# A nanobody interface on a DNA repair methyltransferase

The target is a methylated-DNA--[protein]-cysteine S-methyltransferase from Candidatus Woesearchaeota, possibly just one domain of the full protein. Enzymes of this family repair DNA by moving a methyl group from a damaged base onto one of their own cysteines.

Target sequence: MRLDERVWAFVSKVPEGKVTTYGEIAKALGTKAFRAIGGALSRNPTPIVVPCHRVVKSNGGIGGFFGKKRLISKKRELLEKEGIRFKERSDGLYVDDFKRMLFRF

The binder is a nanobody of 115 residues, with three variable loops, CDR1 to CDR3, on a supporting framework.

Starting sequence: QVQLQESGGGLVQAGGSLRLSCAASGSSVSTNIMTWYRQAPGKQREWVATMTTSGIILYASSVEGRFTLSRDNAKNTVYLQMNSLKPEDTAVYYCNLYKQGRHYWGQGTQVTVSS

Predicted starting complex, target first:
């Protein structure tokens, strides 16, 4: 199975109302190829159904969405409708109550 | 049983517009994820646009600004308004309903954009 498909399969396990991280995906795959994981998420052929919007940074920062800064507001909207709250910091948006909201595989 | 029927395809000149419809029966468009895909000859099926159950819409970058996804809950139908059409938009367009881990597909409607 190709790396992209393995990434999408793990991401599909993240339930609504939770987030996961690039690091958690890497751990589940047994790899350190974080850049390759980011690429796989950007190539997601079935957005929302494969919920790549639920993948955030290890520090709880919202991160990117399809590699476009203009889509970060859409990612926030998607996650807020799923019950994720954000707090604003000087350097961006962070998942509120991150430890509780984190899904581990 | 969930059934989807696409309509509204046809032949149109570049720069023109079409509105595709996807009428659903057996499940609601308002409570399921609704997606349009397209497939050109010799190519893999390509994601076009998705509407979430809460009404949030995402578009593929190749169509953003030109295509508009909407729904009419009373008619249990989703629409894809396609403006500023290009020859590259030529494809069979498929409606998809995603419910409880299953994808349901229509038979598709042909869109042909001539230069």
């Amino acid at each position: 199975m190709r790396l992209d498909e393995r990434v999408w399969a793990f991401v599909s396990k993240v339930p609504e109302g939770k987030v996961t991280t690039y690091g958690e995906i890497a751990k589940a795959l047994g790899t350190k190829a974080f850049r390759a994981i980011g690429g796989a998420l950007s190539r997601n052929p079935t957005p929302i159904v494969v919920p790549c919007h639920r993948v955030v940074k290890s520090n709880g920062g919202i991160g990117g969405f399809f590699g476009k800064k203009r889509l970060i507001s859409k990612k926030r909207e998607l996650l807020e409708k799923e019950g994720i709250r954000f707090k604003e910091r000087s350097d961006g948006l962070y998942v509120d109550d991150f430890k509780r909201m984190l899904f581990r595989f | 049983q969930v059934q989807l029927q696409e309509s509204g395809g046809g032949l149109v000149q570049a720069g023109g517009s079409l509105r595709l419809s996807c009428a659903a029966s057996g499940s609601s468009v308002s409570t399921n994820i609704m997606t349009w895909y397209r497939q050109a000859p010799g190519k893999q099926r390509e994601w076009v646009a998705t509407m979430t159950t809460s009404g949030i819409i995402l578009y593929a970058s190749s169509v953003e600004g030109r295509f508009t996804l909407s729904r009419d809950n009373a008619k249990n139908t989703v629409y894809l308004q396609m403006n500023s059409l290009k020859p590259e938009d030529t494809a069979v367009y498929y409606c998809n309903l995603y419910k409880q881990g299953r994808h349901y597909w229509g038979q598709g409607t042909q869109v042909t954009v001539s230069s």

Residues are numbered sequentially along each chain, not by an antibody scheme. The site on the target includes a largely hydrophobic loop from Pro45 to Val49 and a helical face bearing Arg70, Lys74, Glu77, Leu78, Lys81 and Glu82. Other loops contribute Glu16, Phe65, Phe66 and Lys68.

All structures and effects on binding here are computed, not measured, and reflect how a structure prediction model judges the interface. Each mutant carries one replacement and is compared with the template, the best design up to that point.

## CDR1 and CDR2

The first replacement is S54H, in CDR2, where the binder's Ser54 rests against target Lys81. After S54H, the binder is predicted to bind much more tightly. His54 keeps the Lys81 contact and adds a hydrogen bond to target Glu16. Its compact, polar ring probably fits the gap between them, reaching a partner that serine is too short to meet. This mutant becomes the template.

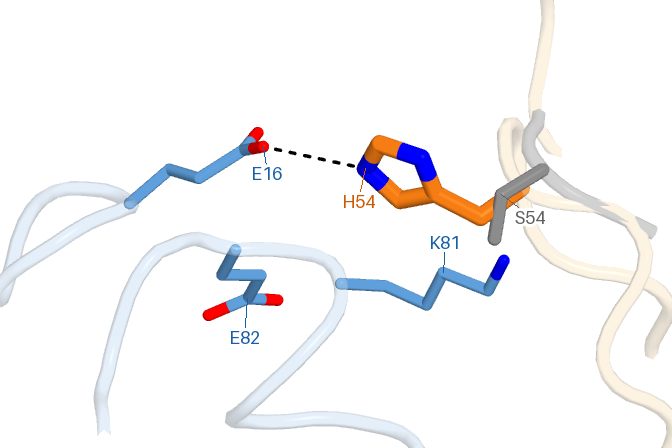
S54H is shown near target Glu16, Lys81 and Glu82, with the old side chain gray, the new one orange and target residues blue, as in the other close-ups. Each close-up shows one of several predicted models, with close polar atoms joined by dashes; a bond that most other predictions lack is treated as absent in the text.

I33F alters a CDR1 residue that lies against Ile48 and Val49 of the target's hydrophobic loop. Predicted binding after I33F is sharply reduced. The model cannot place this mutant on the target with confidence, so there are no new contacts to read. Phenylalanine is also hydrophobic, but its broad, rigid ring may not fit where isoleucine does. Ile33 stays.

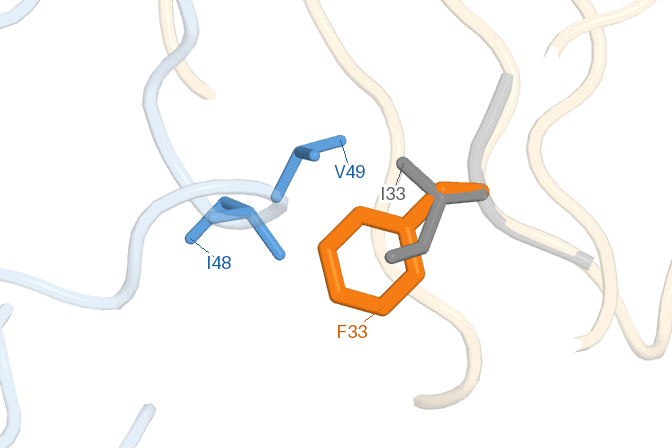
I33F is overlaid on the template's pose, beside target Ile48 and Val49.

Back in CDR2, I56K replaces an isoleucine that sits on the target's helix, touching Lys74, Glu77, Leu78 and Lys81. In silico, I56K should lower affinity substantially. No reliable pose emerges. Although lysine could in principle pair with Glu77, it is probably too long for this spot, and it would bring a positive charge close to the target's own lysines.

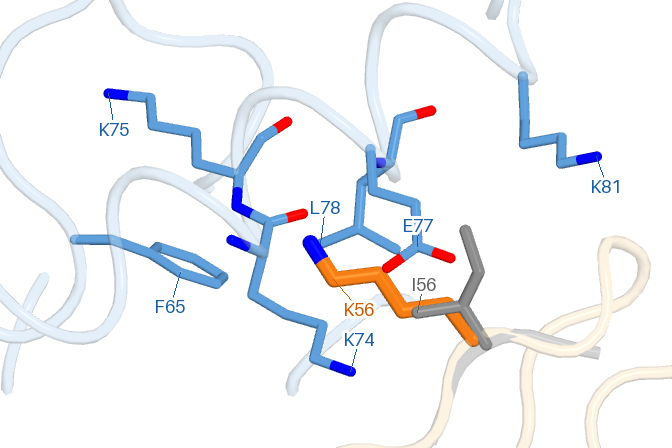
I56K is laid onto the template's pose, with target Phe65, Lys74, Lys75, Glu77, Leu78 and Lys81.

The binder's Thr52, also in CDR2, contacts target Ile48, and T52I swaps its hydroxyl for an ethyl group. This mutant is predicted to be a far weaker binder than the template, and its position on the target is uncertain. More hydrocarbon beside an isoleucine sounds attractive, but there may be no room for it, or the hydroxyl may help shape the binder's loop.

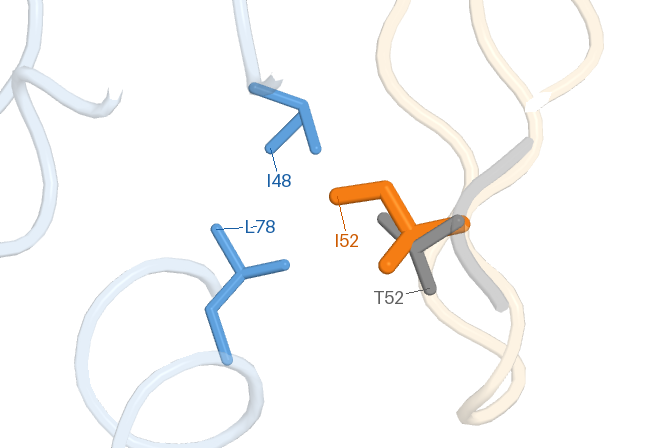
T52I is superimposed on the template's pose, near target Ile48 and Leu78.

I56Y puts an aromatic ring where the binder's Ile56 meets the helix around target Leu78. The computed verdict is that binding worsens greatly. Again the model finds no convincing arrangement. Since uncharged tyrosine fares as poorly as lysine, charge cannot be the whole explanation, and excess size is the likelier common cause.

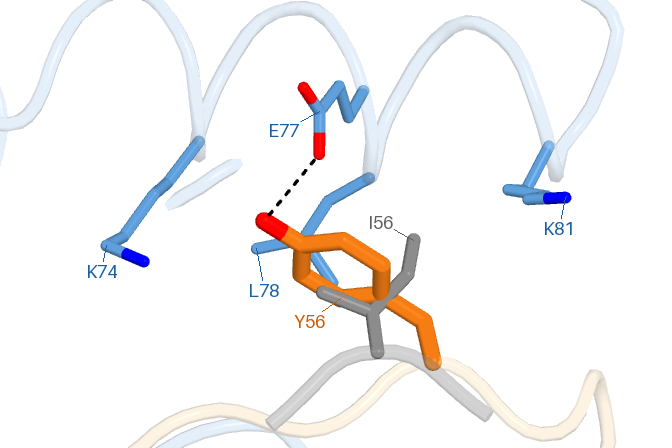
I56Y is shown with target Lys74, Glu77, Leu78 and Lys81.

Next door, I57L changes a binder residue that only grazes target Lys74. After I57L, the binder likely binds as before. Leu57 makes a hydrogen bond to Lys74 through its backbone, which needs no particular side chain. The side chain itself seems to contribute little, and the template keeps Ile57.

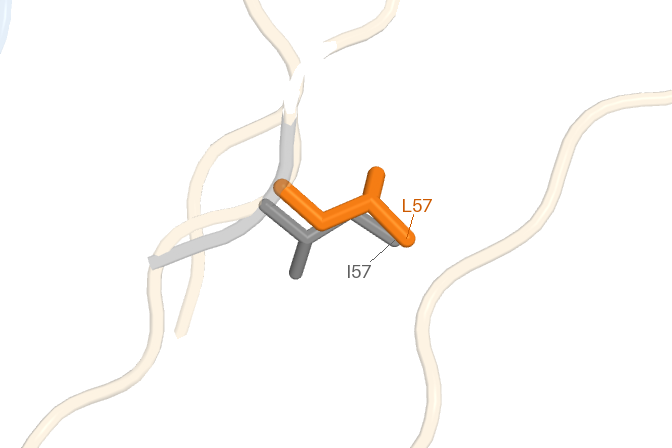
I57L is shown with no target residue near enough to draw.

H54E replaces the binder histidine that hydrogen-bonds to target Glu16 and leans on Lys81. Modelled binding after H54E is much reduced. Glu54 still touches Lys81, but the bond to Glu16 is gone, and the two carboxylates probably repel each other. The wider interface shifts too: the binder's Trp47 picks up target Pro45, while its Thr50 leaves target Ile48.

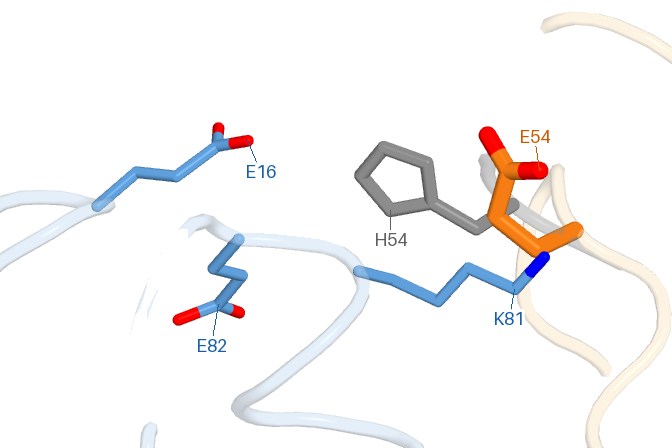
H54E is shown alongside target Glu16, Lys81 and Glu82.

T52L tries leucine in place of the binder threonine that contacts target Ile48. By the calculation, T52L should cut affinity severely. The mutant has no trustworthy pose. Leucine branches one carbon farther from the backbone than isoleucine, and moving the branch does not help, which suggests a problem with added bulk or the missing hydroxyl.

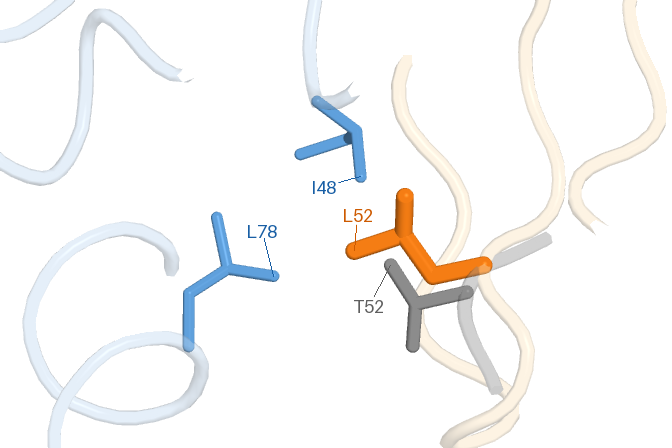
T52L is shown near target Ile48 and Leu78.

## CDR3 and target Val49

In CDR3, Y98W enlarges the aromatic side chain that lies against target Val49. The Y98W mutant is predicted to bind about as well as the template. Trp98 touches Val49 and finds no new partner. Either ring presumably covers the small valine adequately, leaving the extra surface of tryptophan little to do. Tyr98 is retained.

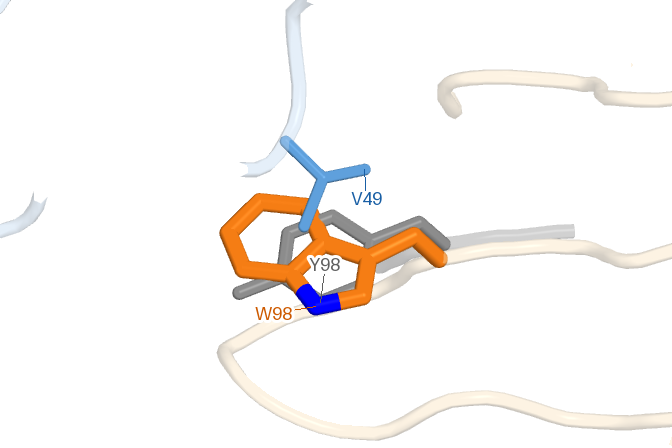
Y98W is shown next to target Val49.

Y98E exchanges that same ring on target Val49 for a carboxylate. The modelled verdict is much worse binding, and the complex can no longer be predicted with confidence. A charged group pays to shed its water, and a valine offers nothing in return. That cost, together with the loss of the ring, plausibly accounts for the drop.

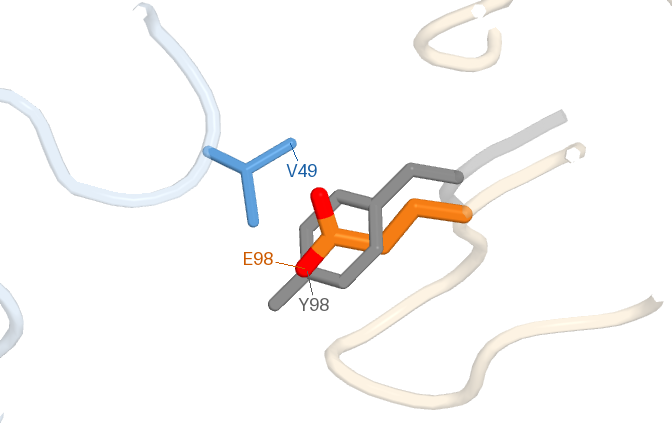
Y98E is shown with target Val49.

## CDR2 between the target's loop and helix

T52M places a flexible, unbranched side chain where the binder's Thr52 meets target Ile48. After T52M, the binder is expected to bind far more loosely. The model settles on no dependable pose, so flexibility does not rescue a larger residue here. Isoleucine, leucine and methionine all add bulk and remove the hydroxyl, and these mutants cannot tell us which matters more.

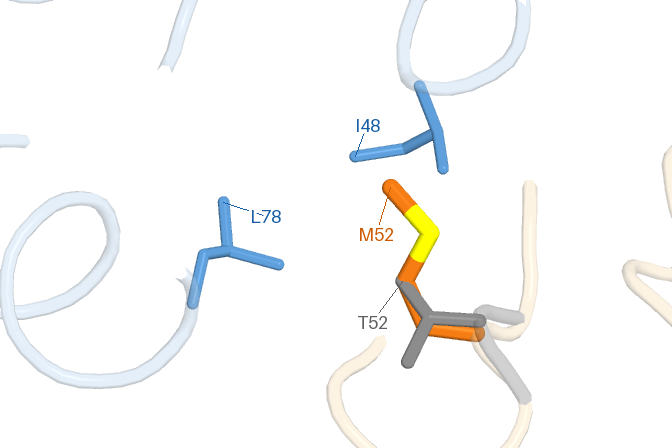
T52M is overlaid on the template's pose, near target Ile48 and Leu78.

With I56R, arginine takes over from the binder isoleucine that touches target Lys74, Glu77, Leu78 and Lys81. Computed binding after I56R falls steeply. This mutant also lacks a credible placement. Arginine is longer still than lysine, which fits the idea that the binder sits too close to the helix here for a large side chain.

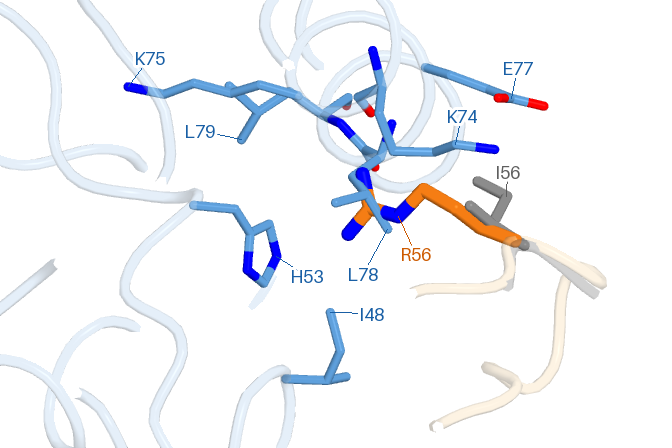
I56R is laid onto the template's pose, with target Ile48, His53, Lys74, Lys75, Glu77, Leu78 and Leu79.

I57K introduces a charge at the binder position that just brushes target Lys74. In silico, I57K should leave affinity essentially unaltered. Lys57 is as marginal a contact as the isoleucine, although the binder's Leu58 slips off target Phe65. The side chain at 57 probably points away from the interface, which would explain why such different residues are tolerated. The template is unchanged.

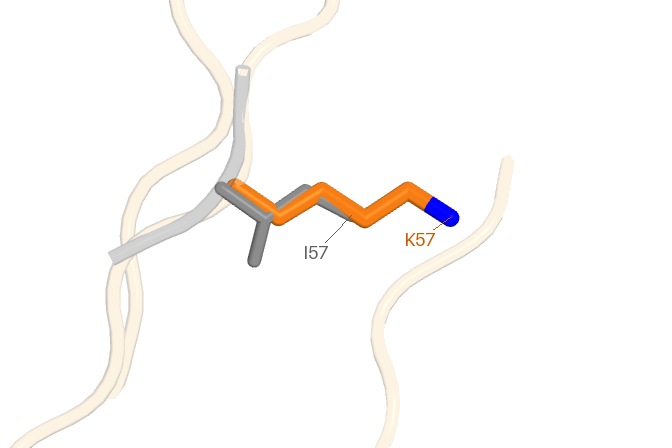
I57K is shown without target residues, since none lies close enough.

H54D puts a short acidic residue in place of the binder histidine spanning target Glu16 and Lys81. The model rates this mutant a much weaker binder than the template. Asp54 keeps the Lys81 contact but loses the bond to Glu16. Elsewhere, the binder's Tyr37, Thr50 and Ile56 part from target Thr46, Ile48 and Lys81, respectively. As with glutamate, repulsion from Glu16 may unsettle the pose.

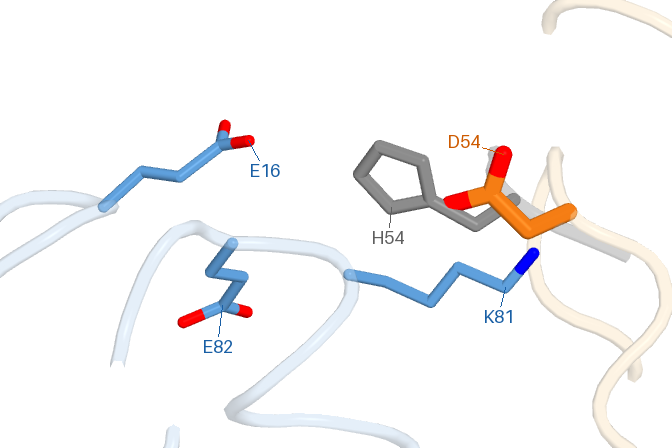
H54D is shown beside target Glu16, Lys81 and Glu82.

L58E changes a CDR2 leucine that nestles among target Ile48, Phe65, Lys74 and Leu78. The predicted verdict is a large loss of binding, with no well-defined pose. Lys74 might seem to invite an acid, but the rest of this patch is hydrophobic. Glutamate would likely give up the leucine's packing and partly bury a charge.

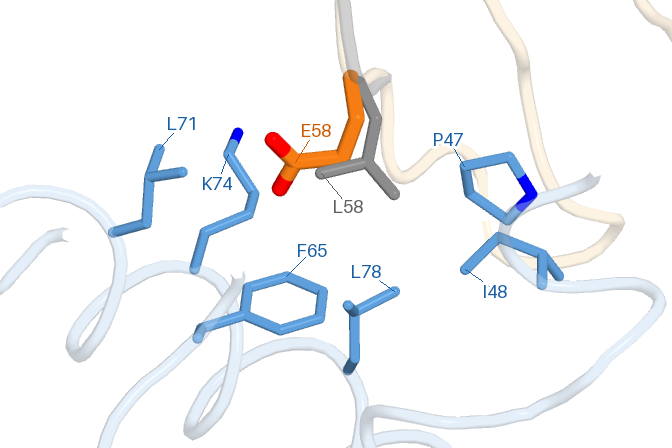
L58E is superimposed on the template's pose, among target Pro47, Ile48, Phe65, Leu71, Lys74 and Leu78.

## Target Glu16, Val49 and the helical face

H54R brings a positive charge to the binder position where histidine bonds to target Glu16 and touches Lys81. After H54R, the binder likely binds much more loosely. Yet Arg54 forms a salt bridge with Glu16, stays against Lys81 and hydrogen-bonds to its backbone. Those contacts do not explain the decline. The binder's His103 does lose target Val49, so accommodating the long side chain may shift the binder as a whole.

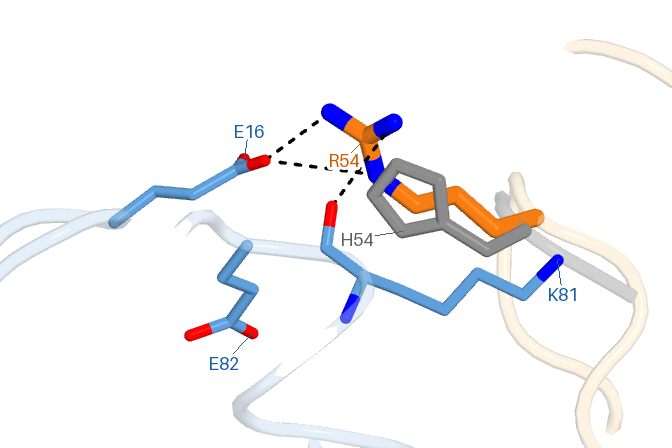
H54R is shown with target Glu16, Lys81 and Glu82.

Y98T shrinks the CDR3 residue that covers target Val49. Predicted binding after Y98T is reduced, though less drastically than with glutamate. Thr98 still reaches Val49, but presumably covers it less fully. Taken together, the replacements here suggest that an aromatic surface is useful and that tyrosine supplies enough of it.

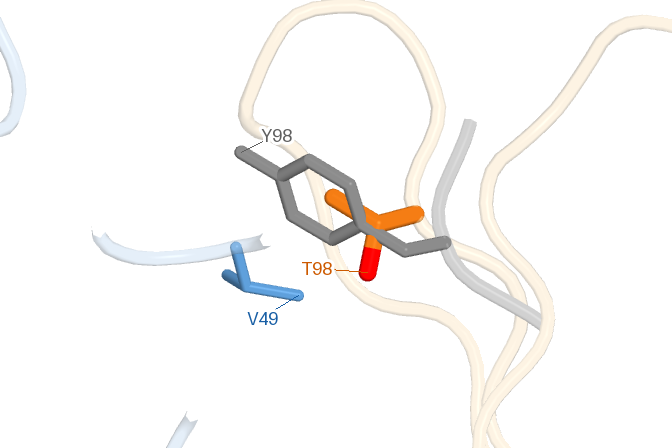
Y98T is shown beside target Val49.

H54K offers lysine in place of the binder histidine between target Glu16 and Lys81. In silico, H54K should lower affinity, although by less than H54R. Lys54 makes the same salt bridge to Glu16 and the same contacts with Lys81, including the backbone hydrogen bond. Again the contacts alone do not account for the result. Histidine's compact shape may matter more here than a full opposite charge.

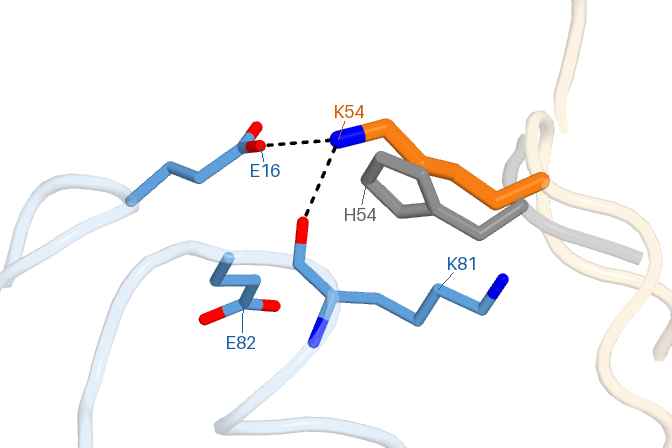
H54K is shown near target Glu16, Lys81 and Glu82.

I56V trims one carbon from the binder side chain resting on target Lys74, Glu77, Leu78 and Lys81. The I56V mutant is predicted to be a stronger binder than the template. Val56 keeps Glu77, Leu78 and Lys81 but no longer touches Lys74, and the binder's Leu58 lets go of target Ile48. Lost contacts do not in themselves explain a gain. Given how the larger residues fare, valine may let CDR2 settle on the helix with less crowding. This mutant becomes the template.

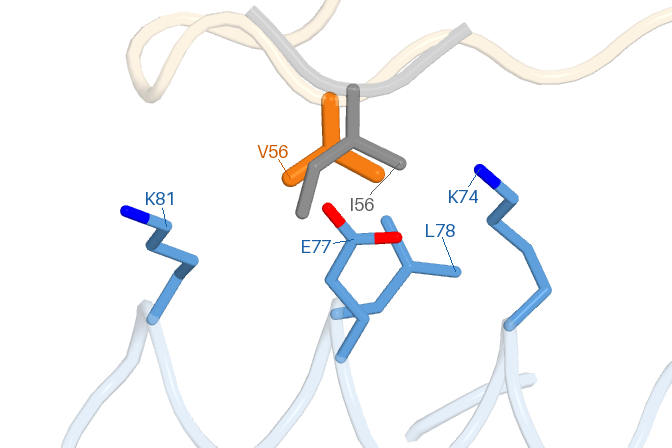
I56V is shown with target Lys74, Glu77, Leu78 and Lys81.

## The whole interface

The best design overall is S54H/I56V. Its interface is modelled with confidence, and it is predicted to bind much more strongly than the starting nanobody.

Final sequence: QVQLQESGGGLVQAGGSLRLSCAASGSSVSTNIMTWYRQAPGKQREWVATMTTHGVILYASSVEGRFTLSRDNAKNTVYLQMNSLKPEDTAVYYCNLYKQGRHYWGQGTQVTVSS

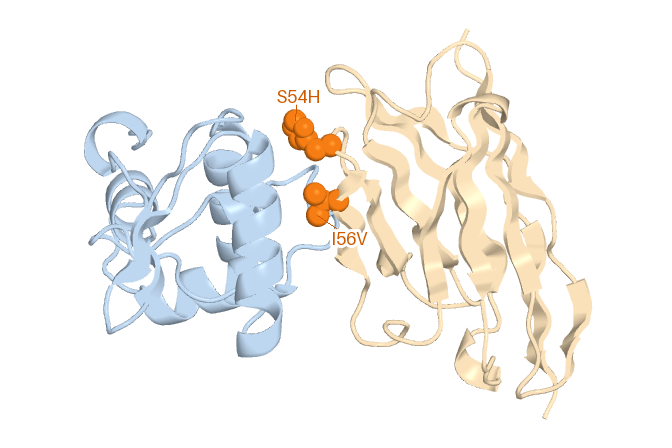
The final complex is shown with the target pale blue, the binder pale orange and the side chains that differ from the start as orange spheres.

On the target's hydrophobic loop, the predictions favor a close fit. The binder's Ile33 covers target Ile48 and Val49, and its Thr50 and Thr52 meet Ile48. Isoleucine is preferred to phenylalanine at 33, and threonine to larger hydrophobic residues at 52. Over target Val49, binder position 98 does best with tyrosine or tryptophan, and less well with a small or acidic residue.

Along the helix, the predictions favor a small, branched hydrophobic residue at binder position 56, with valine against target Glu77, Leu78 and Lys81. Position 58 prefers leucine to glutamate beside target Phe65 and Lys74. Position 57 hydrogen-bonds to Lys74 through its backbone and tolerates the side chains tried. At 54, histidine is the favored link between target Glu16 and Lys81, ahead of serine and of both acidic and long basic residues.

Other contacts persist but are untested. The binder's Tyr37, Trp47 and His103 meet target Thr46, Pro47 and Val49, respectively, and its Glu64 forms a salt bridge with target Arg70. Overall, the predictions favor compact side chains in CDR2, and they argue against extra bulk at binder positions 33, 52 and 56 and against acids at 54, 58 and 98.